Target: AAA domain protein from Porphyromonas (the sequence may be a single domain of it).

Target sequence: MKKIIGLYGLPNTGKTTTLKRLIRLFGEKANGEKPVTIDDYRGKKIVIAPGGDTLGVVKANVKTFKEEKADILVSATRTKGGSQDALKEHAKKIGTDVIWVGKNHSASLHEFINEVQVQELRAFIDLIIDNWDSEPKK

Starting binder, a 70-residue minibinder: DIIEKIERLLKELSKKYGGNSPVVKAAYRIYRIIAEALKESKDPKDRKEVQELFRRLIDFLKFILKRLDR

Structure prediction before any mutation:
Amino acid sequence: MKKIIGLYGLPNTGKTTTLKRLIRLFGEKANGEKPVTIDDYRGKKIVIAPGGDTLGVVKANVKTFKEEKADILVSATRTKGGSQDALKEHAKKIGTDVIWVGKNHSASLHEFINEVQVQELRAFIDLIIDNWDSEPKK
Amino acid sequence: DIIEKIERLLKELSKKYGGNSPVVKAAYRIYRIIAEALKESKDPKDRKEVQELFRRLIDFLKFILKRLDR
Repeated sequence: MKKIIGLYGLPNTGKTTTLKRLIRLFGEKANGEKPVTIDDYRGKKIVIAPGGDTLGVVKANVKTFKEEKADILVSATRTKGGSQDALKEHAKKIGTDVIWVGKNHSASLHEFINEVQVQELRAFIDLIIDNWDSEPKK
Repeated sequence: DIIEKIERLLKELSKKYGGNSPVVKAAYRIYRIIAEALKESKDPKDRKEVQELFRRLIDFLKFILKRLDR
């Protein structure tokens, strides 16, 4: 079953930086705020979308997720409003819930916080993959 | 104590997934990075942010462990 992760937060809290770092952790080049596809991580295709400040941007992220036929979407959003609704609506259509991760911020500790949250997102991805085929066997 | 609680939860997670599991490795890495941030924190605001990171790690570990108990 396809899965969706939303990294939500206020503007300028490091959401974009964190998701660009996640893209690089998986061995790909970030492309500004545009989505990047990880073609194969442990047998799964992942779209990571650093942009998420508006409904229109997040709708485009969902469109890319569908067009790529990806298994996992990681998208930035704002703390509330239409950007989150775009993820929730698509999750409902595919019969899943959004895994929400809130963005932390500190001017003096931003490097540590962003690194922690990159690892949090990786951990959610690994959990999703570890449990991908959890259907009971006879 | 938060540190003791995290260490107990990490042990339990390792027991359930195996120590070489990517989720387990990620959880220990998260813990180590937060611990380093605590050493670098110099004022109450920074310590509050670090404490929130620790608490969120606890919530993450509990969430994973609770799902598996079903």

All structures and changes in binding here are computed from modelled interfaces, not measured.

## Variant 1

Predicted binding verdict for E49D + R56F in the binder: much worse than the starting design, which remains the parent. No reliable complex emerges. In the parent, both helix 3 residues hydrogen-bond to target N104, and R56 also forms a salt bridge with target E120. Aspartate shortens the reach of position 49 and phenylalanine can make neither of arginine's bonds, so lost polar anchoring is a likely cause.

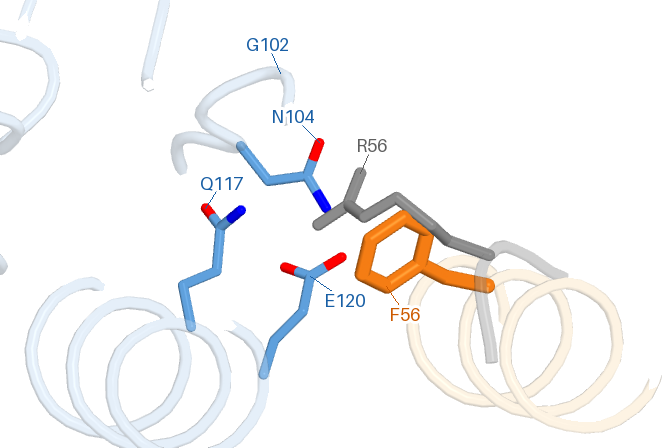
Binder edit R56F near target G102, N104, Q117 and E120, with the old side chain gray, the new one orange and target residues blue. Only one of the repeated predictions is pictured each time, with dashes for its possible hydrogen bonds; the text counts only contacts that most of the models share.

## Variant 2

A37E + V50F is predicted to enhance affinity and becomes the parent. On helix 3, V50 only grazes target L109, whereas the larger F50 rests against it. On helix 2, position 37 touches target F112 before and after. Binder E49 gains contacts with target S106 and L109, and the backbone of binder V23 bonds to target D130, while a few helix 2 contacts lapse. Better coverage of L109 may help, but neither edit is tested alone.

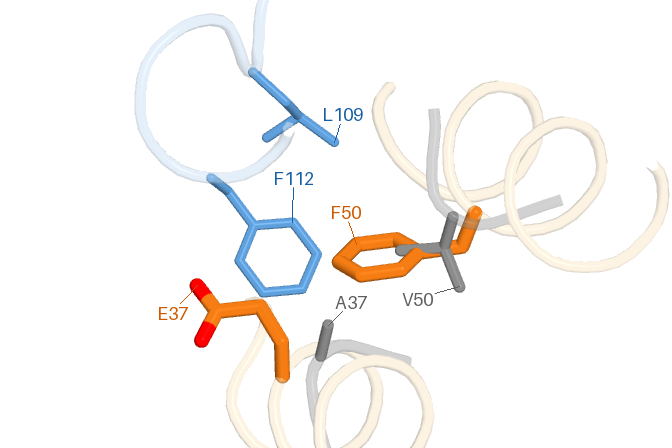
A37E + V50F beside target L109 and F112, with the old binder laid onto the new pose.

## Variant 3

Against the target, V23Q + I34D is predicted to perform far worse than the parent and is dropped. The binder cannot be placed with confidence. In the parent's helix 2, V23 lies against target D126 and L127, and I34 against target V116. Both edits put polar groups where hydrocarbon meets hydrocarbon, which probably costs hydration without offering a bond in return.

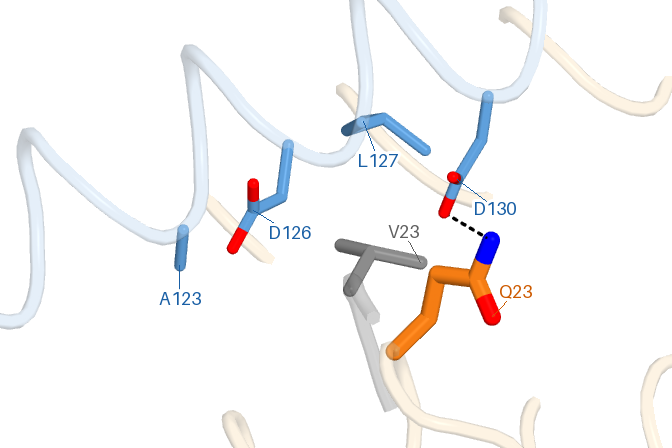
V23Q with target A123, D126, L127 and D130.

## Variant 4

I30H + I64L is expected to destabilize the complex severely, so the parent stays. There is no dependable model to inspect. Binder I30, on helix 2, normally leans on target Q119 and E120, and binder I64, on helix 3, on target L127. A polar histidine ring is a bigger departure than rebranching isoleucine to leucine, but the pair does not reveal which edit matters.

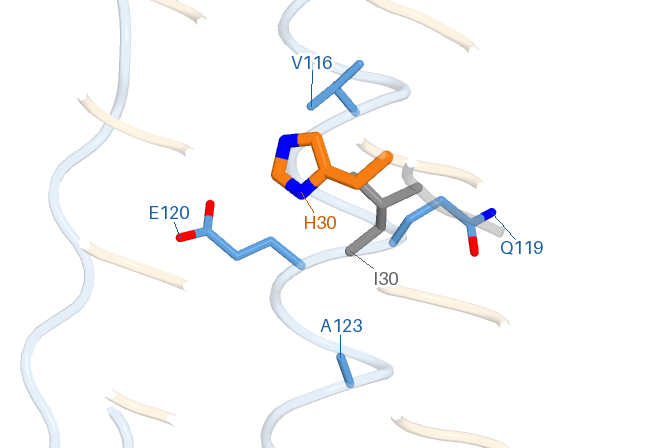
I30H among target V116, Q119, E120 and A123.

## Variant 5

E37D + D46R is classed as strongly affinity-reducing in the prediction and is set aside. Its binding mode is unresolved. The parent's D46, on helix 3, hydrogen-bonds to target S108 and touches L109 in the same loop. Arginine reverses the charge and probably overshoots that serine, while the shorter D37 may bring its charge too near target F112.

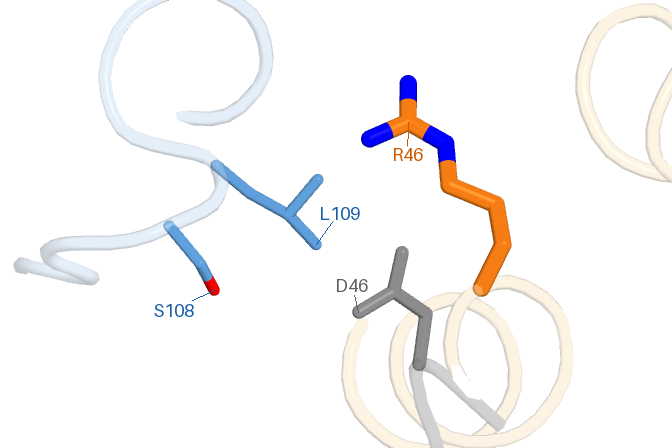
D46R next to target S108 and L109.

## Variant 6

The computed binding verdict for A26T + I64T is a large improvement, and this becomes the parent. On helix 2, A26 touches only target A123. T26 keeps that contact, reaches target R122 and hydrogen-bonds to target D126. T64 stays against target L127, which binder F63 now also meets. Threonine plausibly suits position 26 by offering a methyl for packing and a hydroxyl for the aspartate, although the gain belongs to the pair.

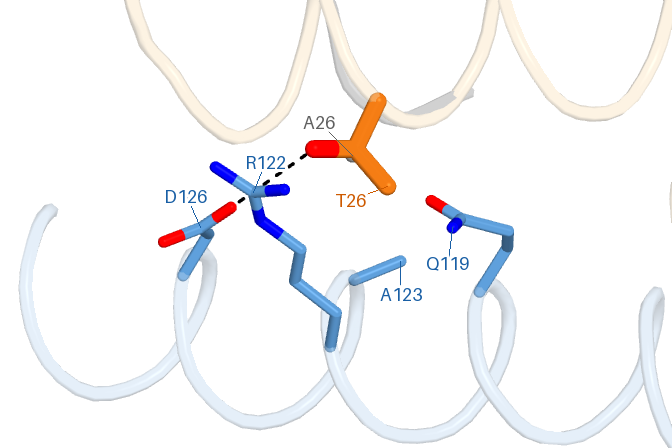
A26T facing target Q119, R122, A123 and D126.

## Variant 7

V23L + F60M is predicted to lower affinity sharply and is not kept. No trustworthy complex forms in the model. The parent's V23 nestles against target D126, L127 and D130, and its F60, on helix 3, covers target A123 and F124. Both replacements are hydrophobic, so shape is the likelier problem: leucine may crowd its site, and methionine lacks a flat ring.

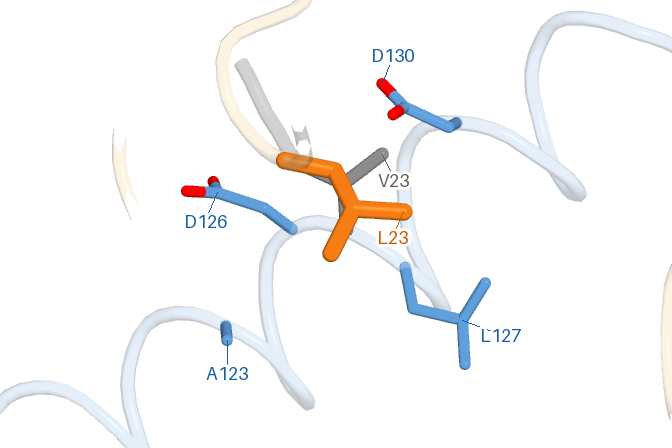
V23L alongside target A123, D126, L127 and D130.

## Variant 8

I33N + E49S performs far below the parent in the prediction and is discarded. Binder I33, on helix 2, sits against target V116, whereas N33 only brushes target F112. Binder E49 hydrogen-bonds to target S106 and lies along L109, but S49 scarcely reaches either. Binder L53 also loses target V116. Thinner hydrophobic cover and the missing loop bond apparently outweigh a new bond from binder R56 to target N104.

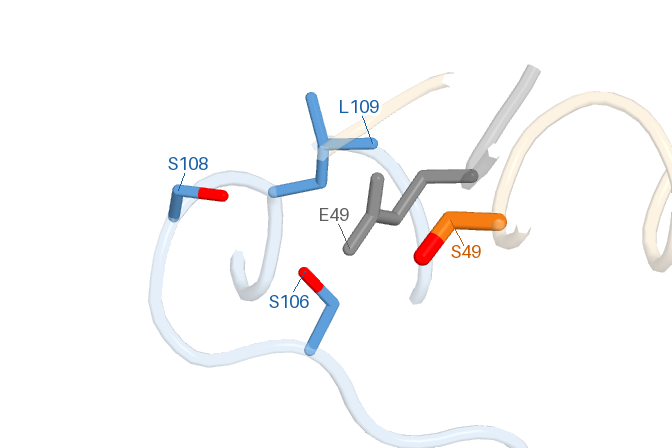
E49S near target S106, S108 and L109.

## Variant 9

F50I + F60M is expected to destabilize the complex, and the parent stands. Binder I50 retains target L109 and adds F112, while binder M60 retains target A123 and F124 and adds E120. These contacts do not explain the decline, though aromatic rings may fit more snugly. Since F60M is compatible with a defined complex here, V23L looks more suspect in variant 7.

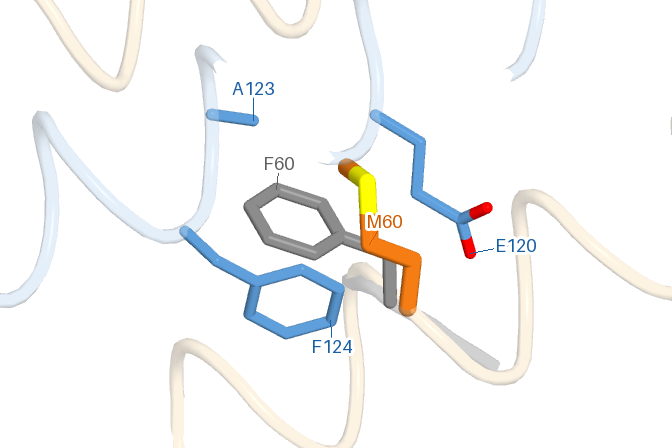
F60M against target E120, A123 and F124.

## Variant 10

The predicted class for F60R + D69N is strongly affinity-reducing, so it is left behind. The model settles on no clear arrangement. Binder D69, in the terminal loop, has only marginal contact with target K3 and P136. The likelier liability is R60, which brings a charge to the hydrophobic patch at target A123 and F124.

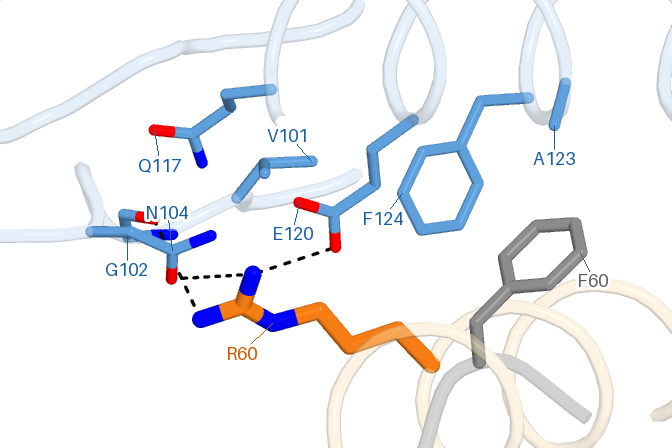
F60R with surrounding target residues, including E120, A123 and F124.

## Variant 11

With E37Q + I58E, predicted binding holds about steady, and the parent is retained. Binder Q37 meets target F112 just as E37 does, suggesting that the charge is dispensable. Position 58, on helix 3, makes no lasting contact with the target as either residue. Binder Y17, on helix 1, loses contact with target L127 without evident cost.

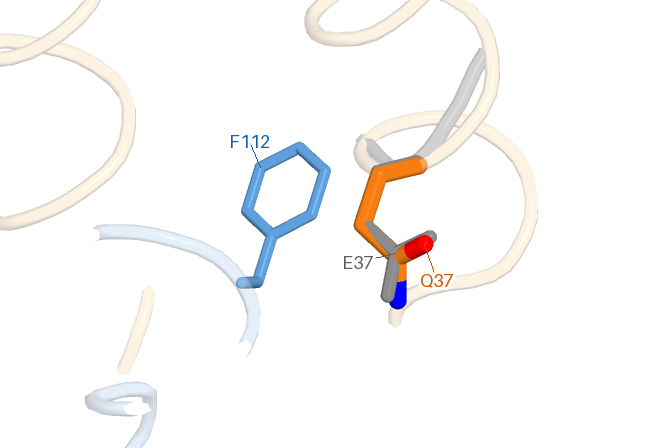
E37Q beside target F112.

## Variant 12

L53I + F60Y is predicted to be strongly affinity-lowering and is not adopted. On helix 3, L53 bridges target F112 and V116. I53 keeps V116 but trades F112 for target N104, I113 and Q117, while Y60 keeps target F124 and trades A123 for L127. Binder E49 switches its hydrogen bond from target S106 to N104. Altered branching and an added hydroxyl seem to seat the helix less favorably.

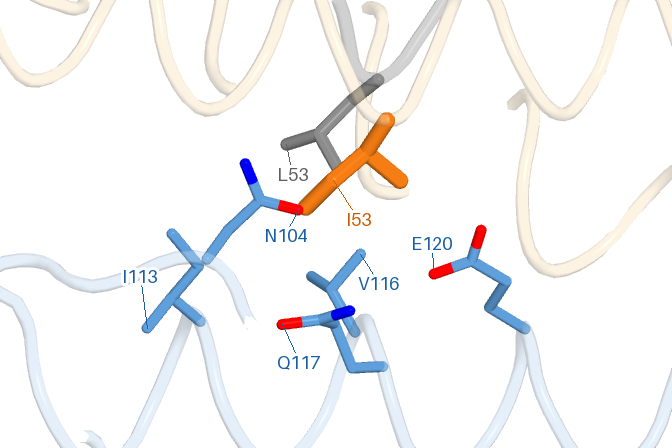
L53I near target N104, I113, V116 and Q117, with the old binder laid onto the new pose.

## Variant 13

I34F + E37D is computed to fare much worse than the parent, which stays in place. No credible docking results. Phenylalanine may be too bulky for the spot where binder I34 meets target V116. E37D has now appeared in two unresolved complexes, which fits a poor match between aspartate and target F112, but each time another edit could be responsible.

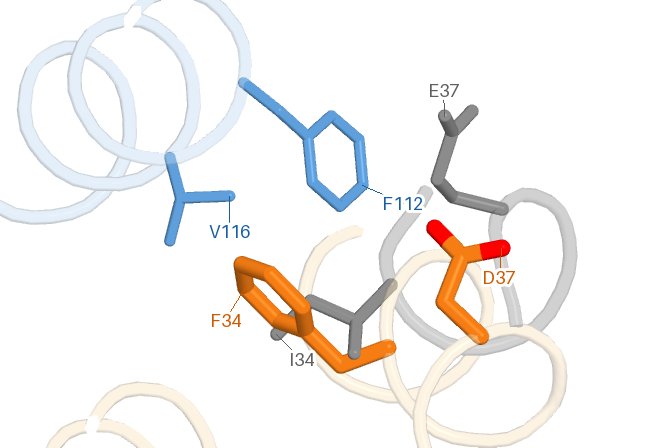
I34F + E37D opposite target F112 and V116.

## Variant 14

The expected outcome of S21E + L68V is a much less stable complex, so neither edit carries forward. Both lie in binder loops. S21 only skims target D130, and E21 places a negative charge near that aspartate. L68 lies against target L127 and N131, while the shorter V68 loses hold of both. Repulsion and lost packing may therefore weaken the same end of the interface.

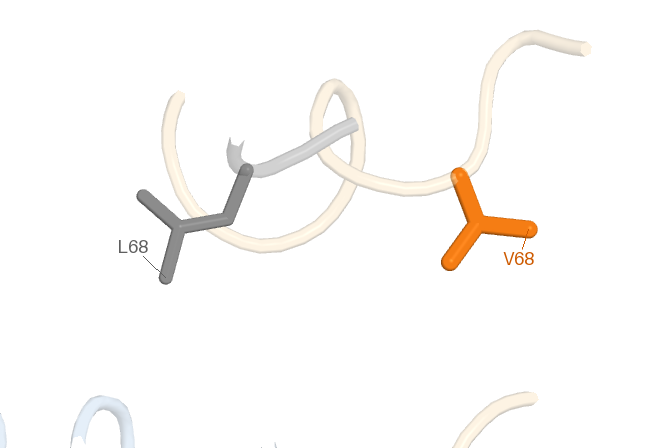
L68V, with the old binder laid onto the new pose and no target residue near enough to draw.

## Variant 15

T26I + F63Y is classed as affinity-reducing by the prediction, and the parent continues. Binder I26 keeps target R122 and A123 and adds Q119, but has no hydroxyl to bond with target D126. On helix 3, Y63 touches target F124 and L127 as F63 does. The decline fits a useful role for the threonine's hydrogen bond, though tyrosine's hydroxyl could also be unwelcome on this greasy surface.

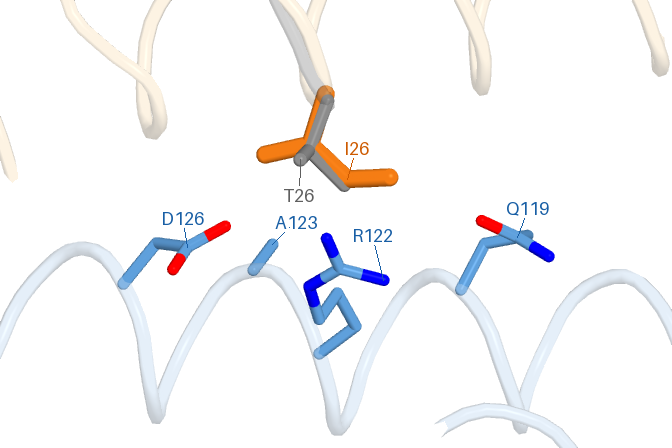
T26I facing target Q119, R122, A123 and D126.

## Variant 16

Predicted binding with I33R + L53F worsens greatly, and the variant is dropped. Binder R33 keeps target V116, reaches F112 and forms a salt bridge with E115. F53, like I53 earlier, leaves target F112 for N104, I113 and Q117 while keeping V116. Binder E49 again loses its bond to target S106. The shared pattern suggests that replacing L53 disturbs helix 3 in a way the new salt bridge does not repay.

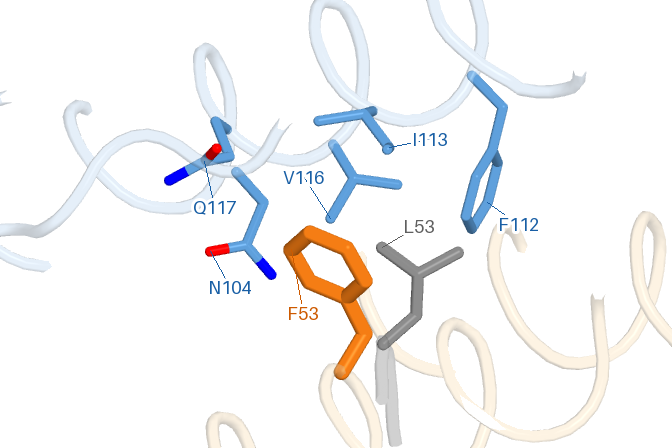
L53F among target N104, F112, I113, V116 and Q117.

## Variant 17

P22R + R29E is predicted to lower affinity substantially, leaving the parent unchanged. On helix 2, P22 rests against target R42 and D126. R22 keeps both contacts but brings positive charge close to target R42 and R122. E29 removes the potential repulsion between binder R29 and target R122, yet finds no stable partner. The new repulsion, or losing proline's rigidity, may dominate.

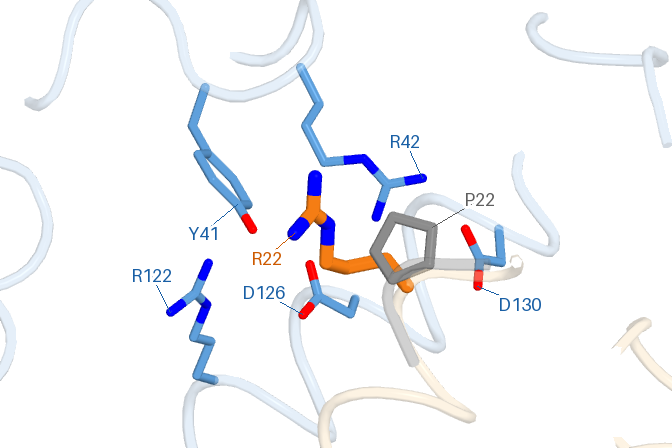
P22R near target Y41, R42, R122, D126 and D130.

## The resulting design

The best design is variant 6, carrying A26T + A37E + V50F + I64T. Its interface is confidently modelled, and it is predicted to bind far better than the start.

Final sequence: DIIEKIERLLKELSKKYGGNSPVVKTAYRIYRIIAEELKESKDPKDRKEFQELFRRLIDFLKFTLKRLDR

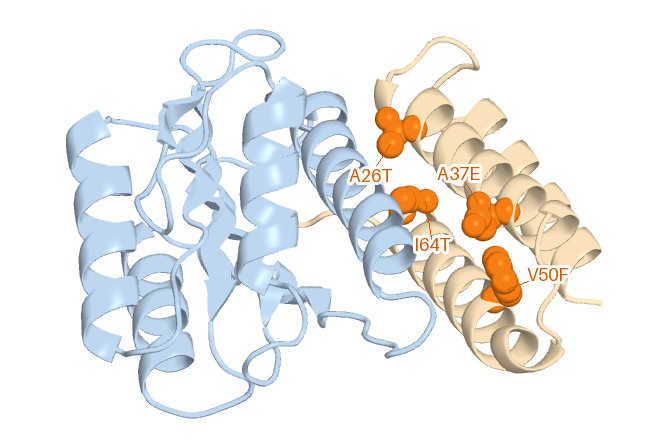
The whole final complex, with the target pale blue, the binder pale orange and side chains that differ from the start as orange spheres.

## What this target wants

Because edits come in pairs, preferences at single positions are inferences. The predictions favor closely fitted hydrophobic side chains along the target helix bearing F112, V116, A123, F124 and L127. Binder V23, I30, I33 and I34 supply these from helix 2, and L53, F60 and F63 from helix 3. Binder F50 covers target L109, while binder Y17 and L68 meet target L127 and N131.

Around this strip, the predictions favor polar groups of the right reach: binder T26 for target D126, binder D46 and E49 for target S108 and S106, and binder R56 for target E120 and the backbone of G102. Binder position 37 accepts glutamate or glutamine, and position 64 accommodates threonine.

The predictions disfavor charged or polar replacements at binder 23, 30, 33, 34 and 60, and even hydrophobic reshaping at 23, 34, 53 and 60. They also argue against shortening binder 49 or 68, aspartate at binder 37, added negative charge near target D130, and added positive charge near target R42 and R122. Extra contacts alone do not ensure better predicted binding; fit and chemical match appear to matter more.